Mutating an antibody Fv against a Bacillales 2Fe-2S ferredoxin-type domain

Target sequence: MGLVQNQNKLEIQPIKGKLLLDAALQQGQDLKFKCRKGTCGVCTVKIEEGASHLHPPNDKEKKKLKMALNQGYRLACQSMIQ

Starting antibody Fv: VH: QVQLQESGPGLVKPSETLSLTCTVSGGSVSDSSVDWGWIRQPPGKGLEWIGSIYLRESTDYNPSLKSRVTISVDTSKNQFSLKMNSMTAADTAVYYCARIDMFEIPDPDFHFVDALAYWGQGTLVTVSS VL: QSALTQPPSVSGAPGQRVAISCTGSSAVDLEENPVHWYQQLPRTAPKLLIYGNSYRPSGVPDRFSGSQSGTSASLVITGLQPEDEADYFCQSLDEDLDAAVFGTGTKVTVL

Predicted structure:
């Protein structure tokens, strides 16, 4: 999966059943985060490749990101890999 | 340009329910890219967020008011509304409706933030016997 | 009390610089939640002045600037003008309650 956060490109192999944030950290990727609750938005990433590996946005992502979801943005702390 | 206008009674008796309506013009209350909020200000005092509604039906309320507040949308009239039960003298305030916009914060601190971008003129609600 | 504290008033002469502090708490962590600022001219509705700590909406003069550091945020007005006499409110988020919180408000007086 190809992601961008703050102009930094991240490459992550999808791990079924893990949050995107946890998979990124397990693979040594420098993905920034703070609250892990879906409220602060620090973990926002743009999915450039492999969006089909993620479950649809949850309610916290819909509230925080709104229309940005249609542009490929997700909260890494809330996005589950399927 | 989006404009917001509060309407409703200026006087409410103690223990009764306040019902206010915000009419949206120059935009749609169904716009899924924004939230709609209610804020109040007791005379000579500060601002207090009452609650917000997004995606036409999802609500967040100030925890101190949550038990007696309902915010709803009427898409056919392009309005959203506030109901507040069990009014007391402490609820005397100017009530504002507002549109909450999402702003993109550019690099390197890229975030989406929500702020109260458009406000109505406000309507004074007095609670007296 | 409010989880965001501001001084009740500040004053300055025309052309001077004034600064308004907004101090967070354990309930409102300004390192995790950006601060917005609103100007309320006498007998008018508030107006968005600064969003996301330091960004100005279109039409807000560049003499208004915002910043955030540690547990505190600041609104600075340079070249103070008589029309800047107003109440100023900061606002952020209690992320545990998912609740918007306004600061206590600051009256700016132009001498």

The target is a 2Fe-2S ferredoxin-type domain-containing protein from Bacillales. Binder residues are marked HC (heavy chain) or LC (light chain), and unmarked residues belong to the target. Numbering runs sequentially along each chain, without an antibody scheme. None of these binders has been made or tested; structures and binding effects alike are computed.

The site is rich in lysine, with Lys60, Lys62, Lys63 and Lys64 in a helical stretch and Lys34, Lys37 and Lys66 in loops. Leu65, Met67, Ala68 and the strand residues Thr44 and Tyr73 offer uncharged surface, as do Cys35, Thr39 and Cys40 in a loop. The starting antibody meets several lysines with aspartates and rests its CDR-H3 loop against Leu65 and its neighbours. Each trial mutates the best design so far, called the template, and is compared with it.

Trial 1 makes HC F110R in CDR-H3, where the phenylalanine has no consistent target contact. On this prediction, the mutation would make binding much weaker. No reliable bound structure emerges, so contacts cannot explain the loss, though added positive charge may suit this lysine-rich site poorly.

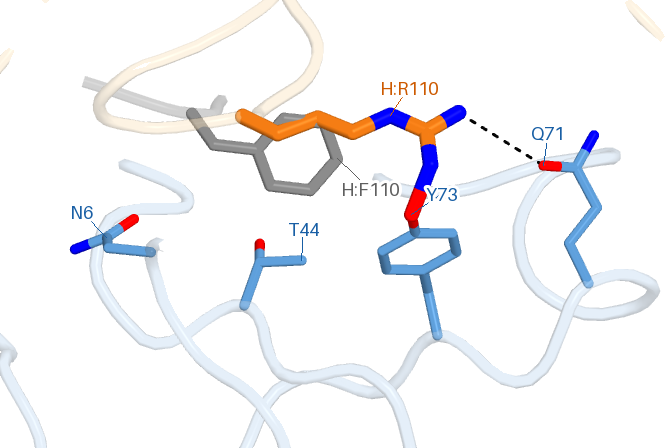
HC F110R, with the old side chain gray, the new one orange, and target Asn6, Thr44, Gln71 and Tyr73 blue. These views use one predicted model apiece and draw its polar contacts as dashes; the discussion ignores those that don't recur across predictions.

Trial 2 combines HC S32N, Y54R and D114V. HC Ser32 in CDR-H1 grazes Lys66 and Met67, HC Tyr54 in CDR-H2 lies against Lys63, and HC Asp114 in CDR-H3 forms a salt bridge with Lys66. The combination probably impairs binding. Its placement is uncertain, but removing an acid and adding a base beside lysines is a plausible cause.

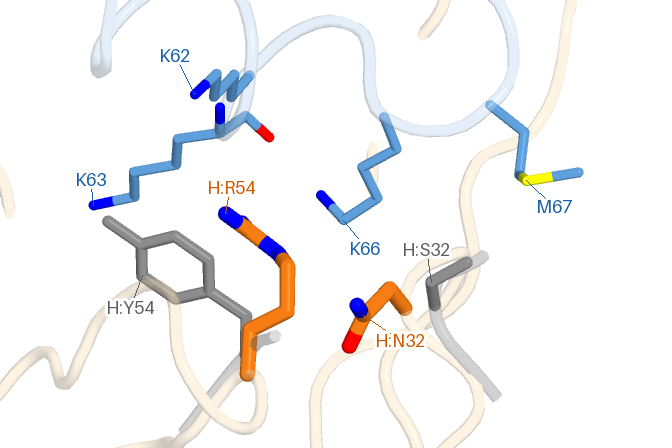
HC Y54R and S32N, overlaid on the template's pose, with Lys62, Lys63, Lys66 and Met67.

Trial 3 pairs HC S32F, at that lightly touching serine, with HC F112M. In CDR-H3, HC Phe112 nestles against Thr44, Leu65, Ala68 and Tyr73. With the binder modified this way, its predicted affinity falls sharply. There is no dependable pose to inspect; flexible methionine may cover this patch less well than a flat ring.

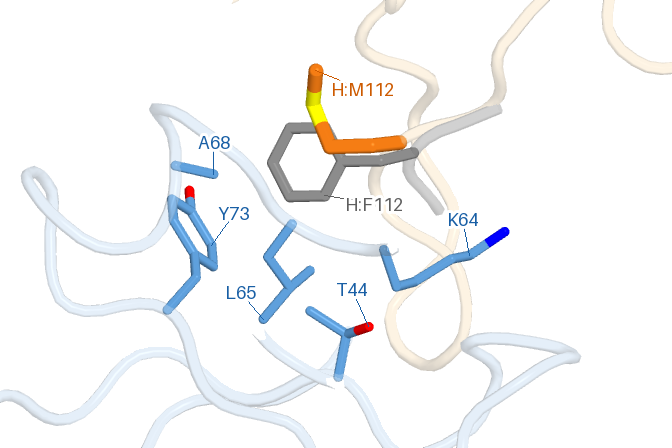
HC F112M, overlaid on the template's pose, with Thr44, Leu65, Ala68 and Tyr73.

Trial 4 revisits both positions with HC S32L and F112T, and adds LC E95Y in CDR-L3, where the glutamate skims Cys35, Thr39 and Cys40. The set is expected to weaken binding. The complex cannot be modelled with confidence. Threonine may be too small to replace the ring, though its effect is not isolated.

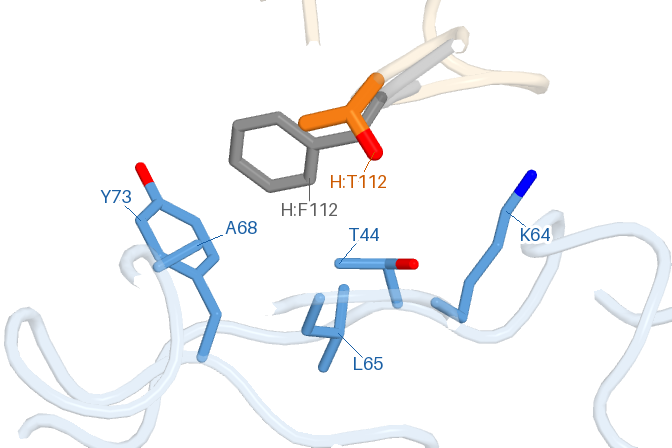
HC F112T, overlaid on the template's pose, with Thr44, Leu65, Ala68 and Tyr73.

Trial 5 pairs LC E95Y with HC F112W, replacing the same glutamate and phenylalanine. Note that the pair is expected to weaken the complex. LC Tyr95 meets Lys34 and Cys35 and makes a backbone hydrogen bond with Lys37. HC Trp112 keeps Ala68 and Tyr73 but loses Thr44 and Leu65, and the LC Asp98 salt bridge to Lys63 disappears. These losses may outweigh the gains, which include new CDR-H2 contacts.

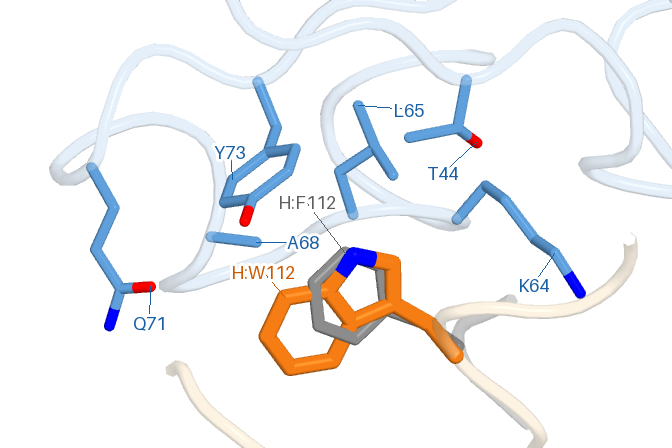
HC F112W with Thr44, Leu65, Ala68, Gln71 and Tyr73.

Trial 6 makes HC D60P in CDR-H2, where the aspartate forms a salt bridge with Lys63. As a result, predicted affinity is lost. No trustworthy pose is found. Proline cannot pair with the lysine and also constrains the backbone, and either could matter.

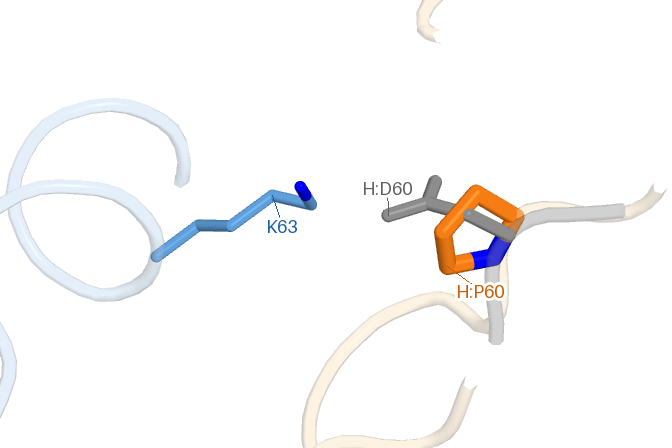
HC D60P with Lys63.

Trial 7 makes HC F112H alone, changing the ring that rests on the Leu65 and Tyr73 patch. On this prediction, binding would be far weaker. The bound arrangement is unresolved, but the loss belongs to this position. Histidine is smaller and more polar, which suggests that the patch needs a hydrophobic ring.

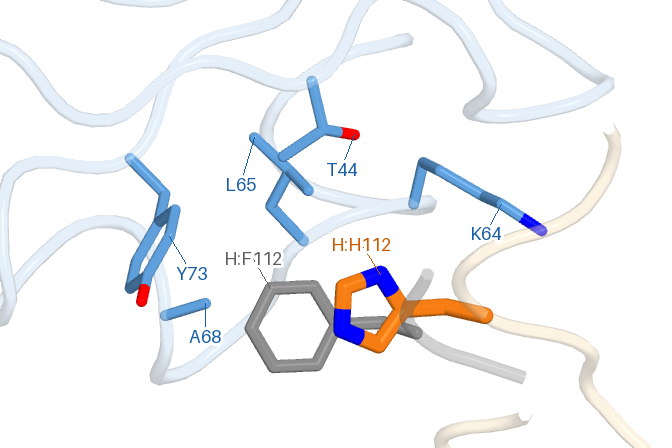
HC F112H with Thr44, Leu65, Ala68 and Tyr73.

Trial 8 combines HC Y54L and D60L, both at contacts with Lys63, with HC F112Y on the uncharged patch. Together they probably impair binding severely. No convincing pose results. Losing the acid and forcing a hydroxyl into the patch are both possible causes.

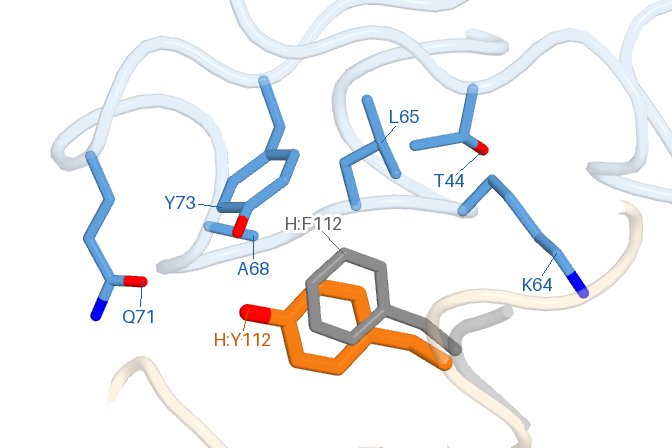
HC F112Y, overlaid on the template's pose, with Thr44, Leu65, Ala68 and Tyr73.

Trial 9 makes LC N33Y in CDR-L1, where the asparagine has no lasting target contact. Through this mutation, predicted affinity rises. The tyrosine hydrogen-bonds to Thr39 and lies against Thr39 and Cys40, while Lys37 switches its salt bridge from LC Asp96 to LC Glu95. The longer side chain seems to reach underused surface. This design becomes the template.

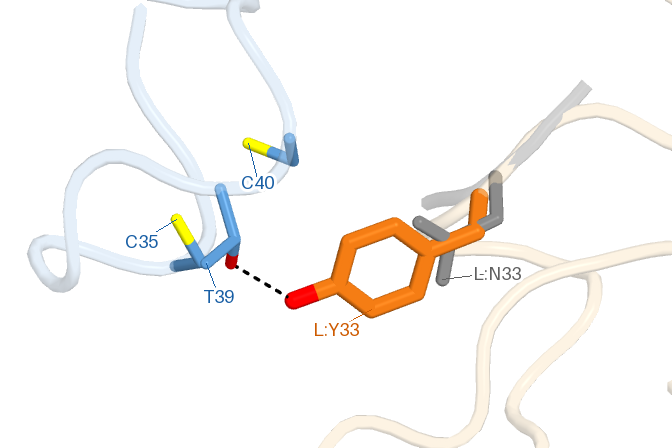
LC N33Y with Cys35, Thr39 and Cys40.

Trial 10 pairs HC D107G in CDR-H3 with LC E32F in CDR-L1. The aspartate brushes Asn6, and the glutamate leans on Lys34. The pair is expected to improve binding greatly. HC Gly107 only grazes Gln7, while LC Phe32 stays on Lys34, joined by LC Asp29 and LC Tyr33. HC Tyr54 reaches Lys66, though CDR-H3 loses some contacts. Aromatic rings may suit the hydrocarbon stem of Lys34, but the glycine could also help by relaxing its loop. Both mutations enter the template.

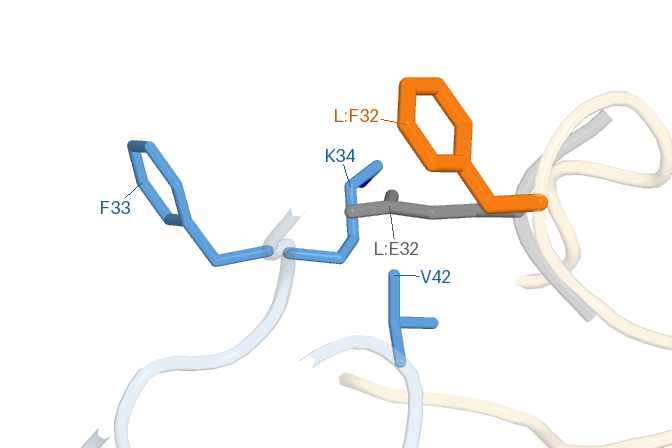
LC E32F with Phe33, Lys34 and Val42, the old binder overlaid on the new pose.

Trial 11 combines HC S32L with HC F103Y and D109L in CDR-H3. The serine grazes Lys66 and Met67, the phenylalanine has no regular contact, and the aspartate brushes Asn6. These mutations are expected to weaken the complex. HC Leu32 settles against Met67, HC Tyr103 stays unengaged, and HC Leu109 skims Asn6 and Val42. LC Tyr33 loses contact with Val42, but the heavy chain gains elsewhere, so the contacts do not clearly explain the decline.

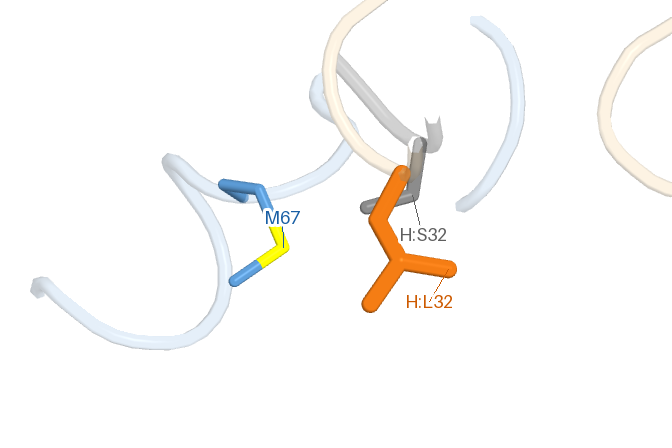
HC S32L with Met67.

Trial 12 repeats HC S32L and D109L, now with HC D35S in CDR-H1, where the aspartate forms a salt bridge with Lys66. As a result, predicted affinity is gained. HC Leu32 again meets Met67, while HC Ser35 only grazes Lys66 and HC Leu109 brushes Val42. The pose shifts, bringing HC Leu55 onto Lys66 and Met67 at the cost of contacts including an HC Asp114 salt bridge to Lys64. The smaller serine may permit this shift, although leaving out HC F103Y could also explain the contrast with trial 11. All three mutations enter the template.

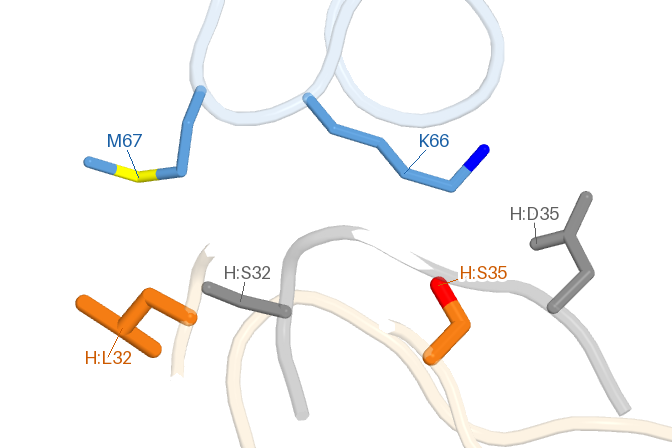
HC S32L and D35S with Lys66 and Met67.

Trial 13 makes LC L93G in CDR-L3, where the leucine rests on Thr39. On this prediction, binding would be much weaker. Glycine loses that contact, and a new one between HC Met102 and Lys66 does not compensate. The leucine likely supplies packing and may also steady its loop.

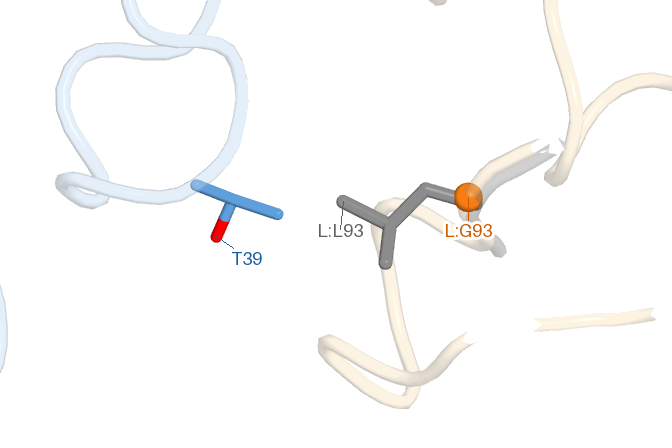
LC L93G with Thr39.

Trial 14 pairs HC Y54W with LC Y33L. The HC tyrosine lies along Lys63 and Lys66, and the LC tyrosine covers Thr39 and Cys40. The pair probably impairs binding greatly. HC Trp54 trades Lys63 for Lys62, and LC Leu33 keeps only Cys40. HC Leu55 leaves Lys66 and Met67, and LC Glu95 loses its bridge to Lys37. Disturbing both regions apparently outweighs new CDR-H3 contacts with Tyr73 and Thr44.

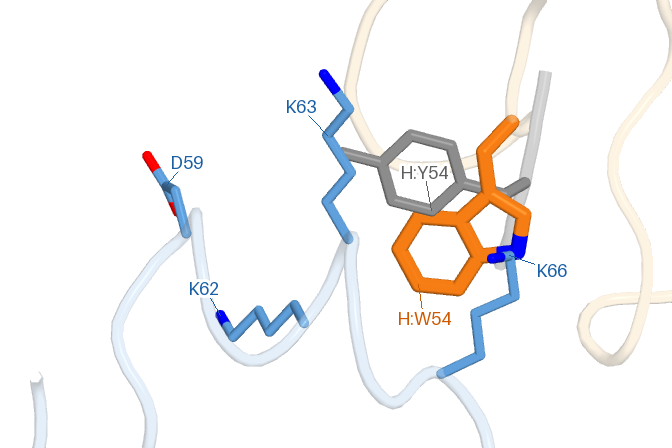
HC Y54W with Asp59, Lys62, Lys63 and Lys66.

Trial 15 makes HC L55F and D60Y in CDR-H2. The leucine touches Lys62, Lys66 and Met67, and the aspartate pairs with Lys63. With these changes, modelled affinity falls steeply. HC Phe55 holds no stable contact, HC Tyr60 touches Lys63 without a salt bridge, and HC Tyr54 loses Lys63. Lost packing and lost charge pairing may both contribute.

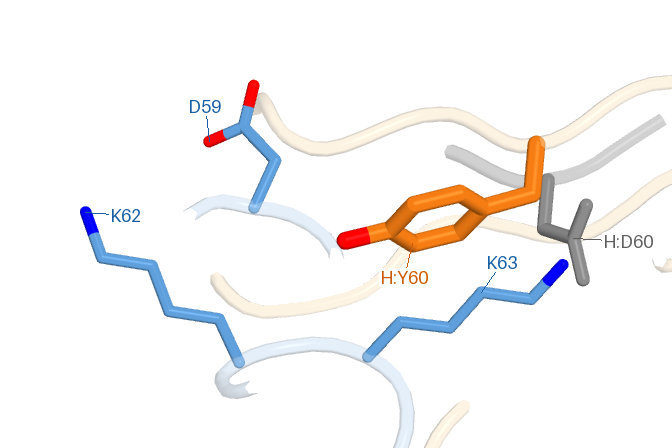
HC D60Y with Asp59, Lys62 and Lys63.

Trial 16 combines HC L116F in CDR-H3, LC F32I in CDR-L1 and LC A100P in CDR-L3. Of the old residues, only LC Phe32 consistently touches the target, at Lys34. The set is expected to leave binding about as it is. LC Ile32 keeps Lys34 and adds Cys40, while the other new residues stay unengaged. HC Phe112 gains contacts, and LC Glu95 loses a bridge to Lys34. A nonaromatic hydrophobic residue may therefore suffice at LC position 32. The template is unchanged.

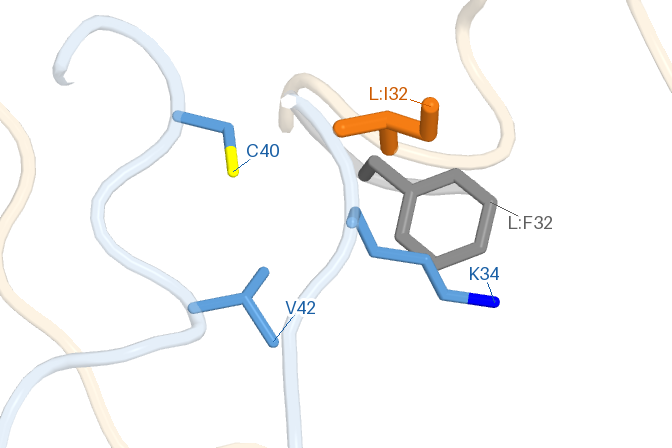
LC F32I with Lys34, Cys40 and Val42.

Trial 17 combines HC S35L, HC P108Y and LC E95L. The serine grazes Lys66, and the CDR-H3 proline makes a backbone hydrogen bond with Asn6. The glutamate bridges to Lys34 and Lys37 and touches Cys35 and Thr39. Note that the set is expected to weaken the complex. HC Leu35 meets Lys63 and Lys66, HC Tyr108 merely brushes Asn6, and LC Leu95 touches Cys40 and makes a backbone hydrogen bond with Lys37. The cost may lie in the missing salt bridges, or in HC Leu55 leaving Lys66 and Met67 and LC Tyr33 leaving Thr39.

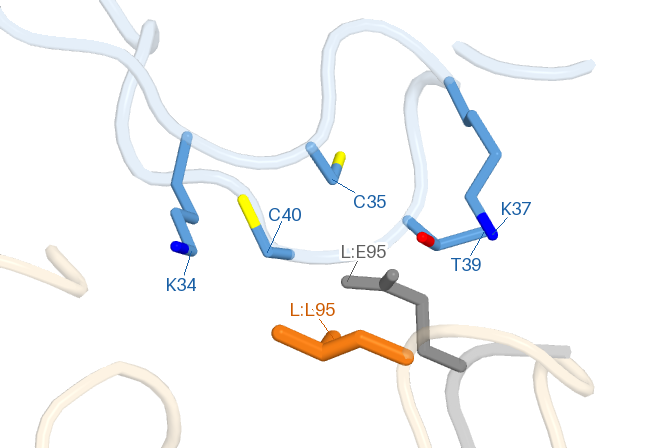
LC E95L with Lys34, Cys35, Lys37, Thr39 and Cys40.

The best design is the template from trial 12, predicted to bind far better than the start, with a confidently modelled interface. It carries HC S32L, D35S, D107G and D109L, and LC E32F and N33Y.

Final sequence: VH: QVQLQESGPGLVKPSETLSLTCTVSGGSVSDLSVSWGWIRQPPGKGLEWIGSIYLRESTDYNPSLKSRVTISVDTSKNQFSLKMNSMTAADTAVYYCARIDMFEIPGPLFHFVDALAYWGQGTLVTVSS VL: QSALTQPPSVSGAPGQRVAISCTGSSAVDLEFYPVHWYQQLPRTAPKLLIYGNSYRPSGVPDRFSGSQSGTSASLVITGLQPEDEADYFCQSLDEDLDAAVFGTGTKVTVL

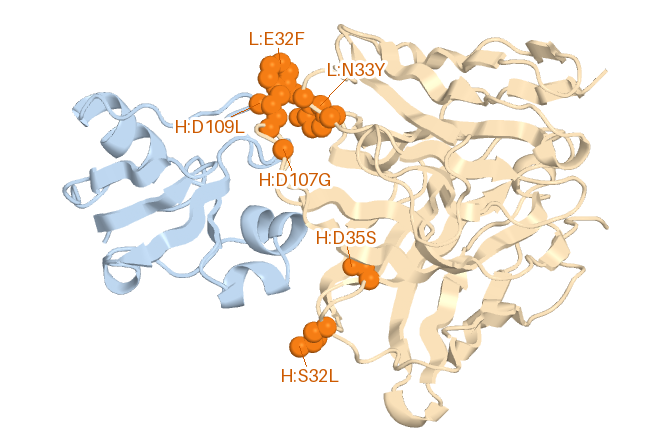
The final complex, with the target pale blue, the binder pale orange and side chains that differ from the start as orange spheres.

The predictions favor a binder that combines well-placed acids with closely fitted hydrophobic side chains. The acids are HC Asp60 for Lys63, HC Asp114 for Lys66, and LC Glu95, Asp96 and Asp98, which between them meet Lys34, Lys37, Lys60 and Lys63. Not every salt bridge is needed, since the best design has a small serine at HC position 35.

For packing, they favor phenylalanine at HC position 112 against Leu65, Ala68 and Tyr73, where every variant carrying a replacement fares worse. Thr39 is best served by LC Tyr33 and LC Leu93, each supported by a single mutation. Evidence from combined mutations also points to a hydrophobic residue at LC position 32 beside Lys34, and to HC Leu32, Tyr54 and Leu55 over Met67 and the nearby lysine stems. The changes to avoid are adding arginine near this positive surface, removing the acid at HC position 60, shrinking the side chains on Thr39, and assuming that a larger ring will fit where a smaller residue already packs well.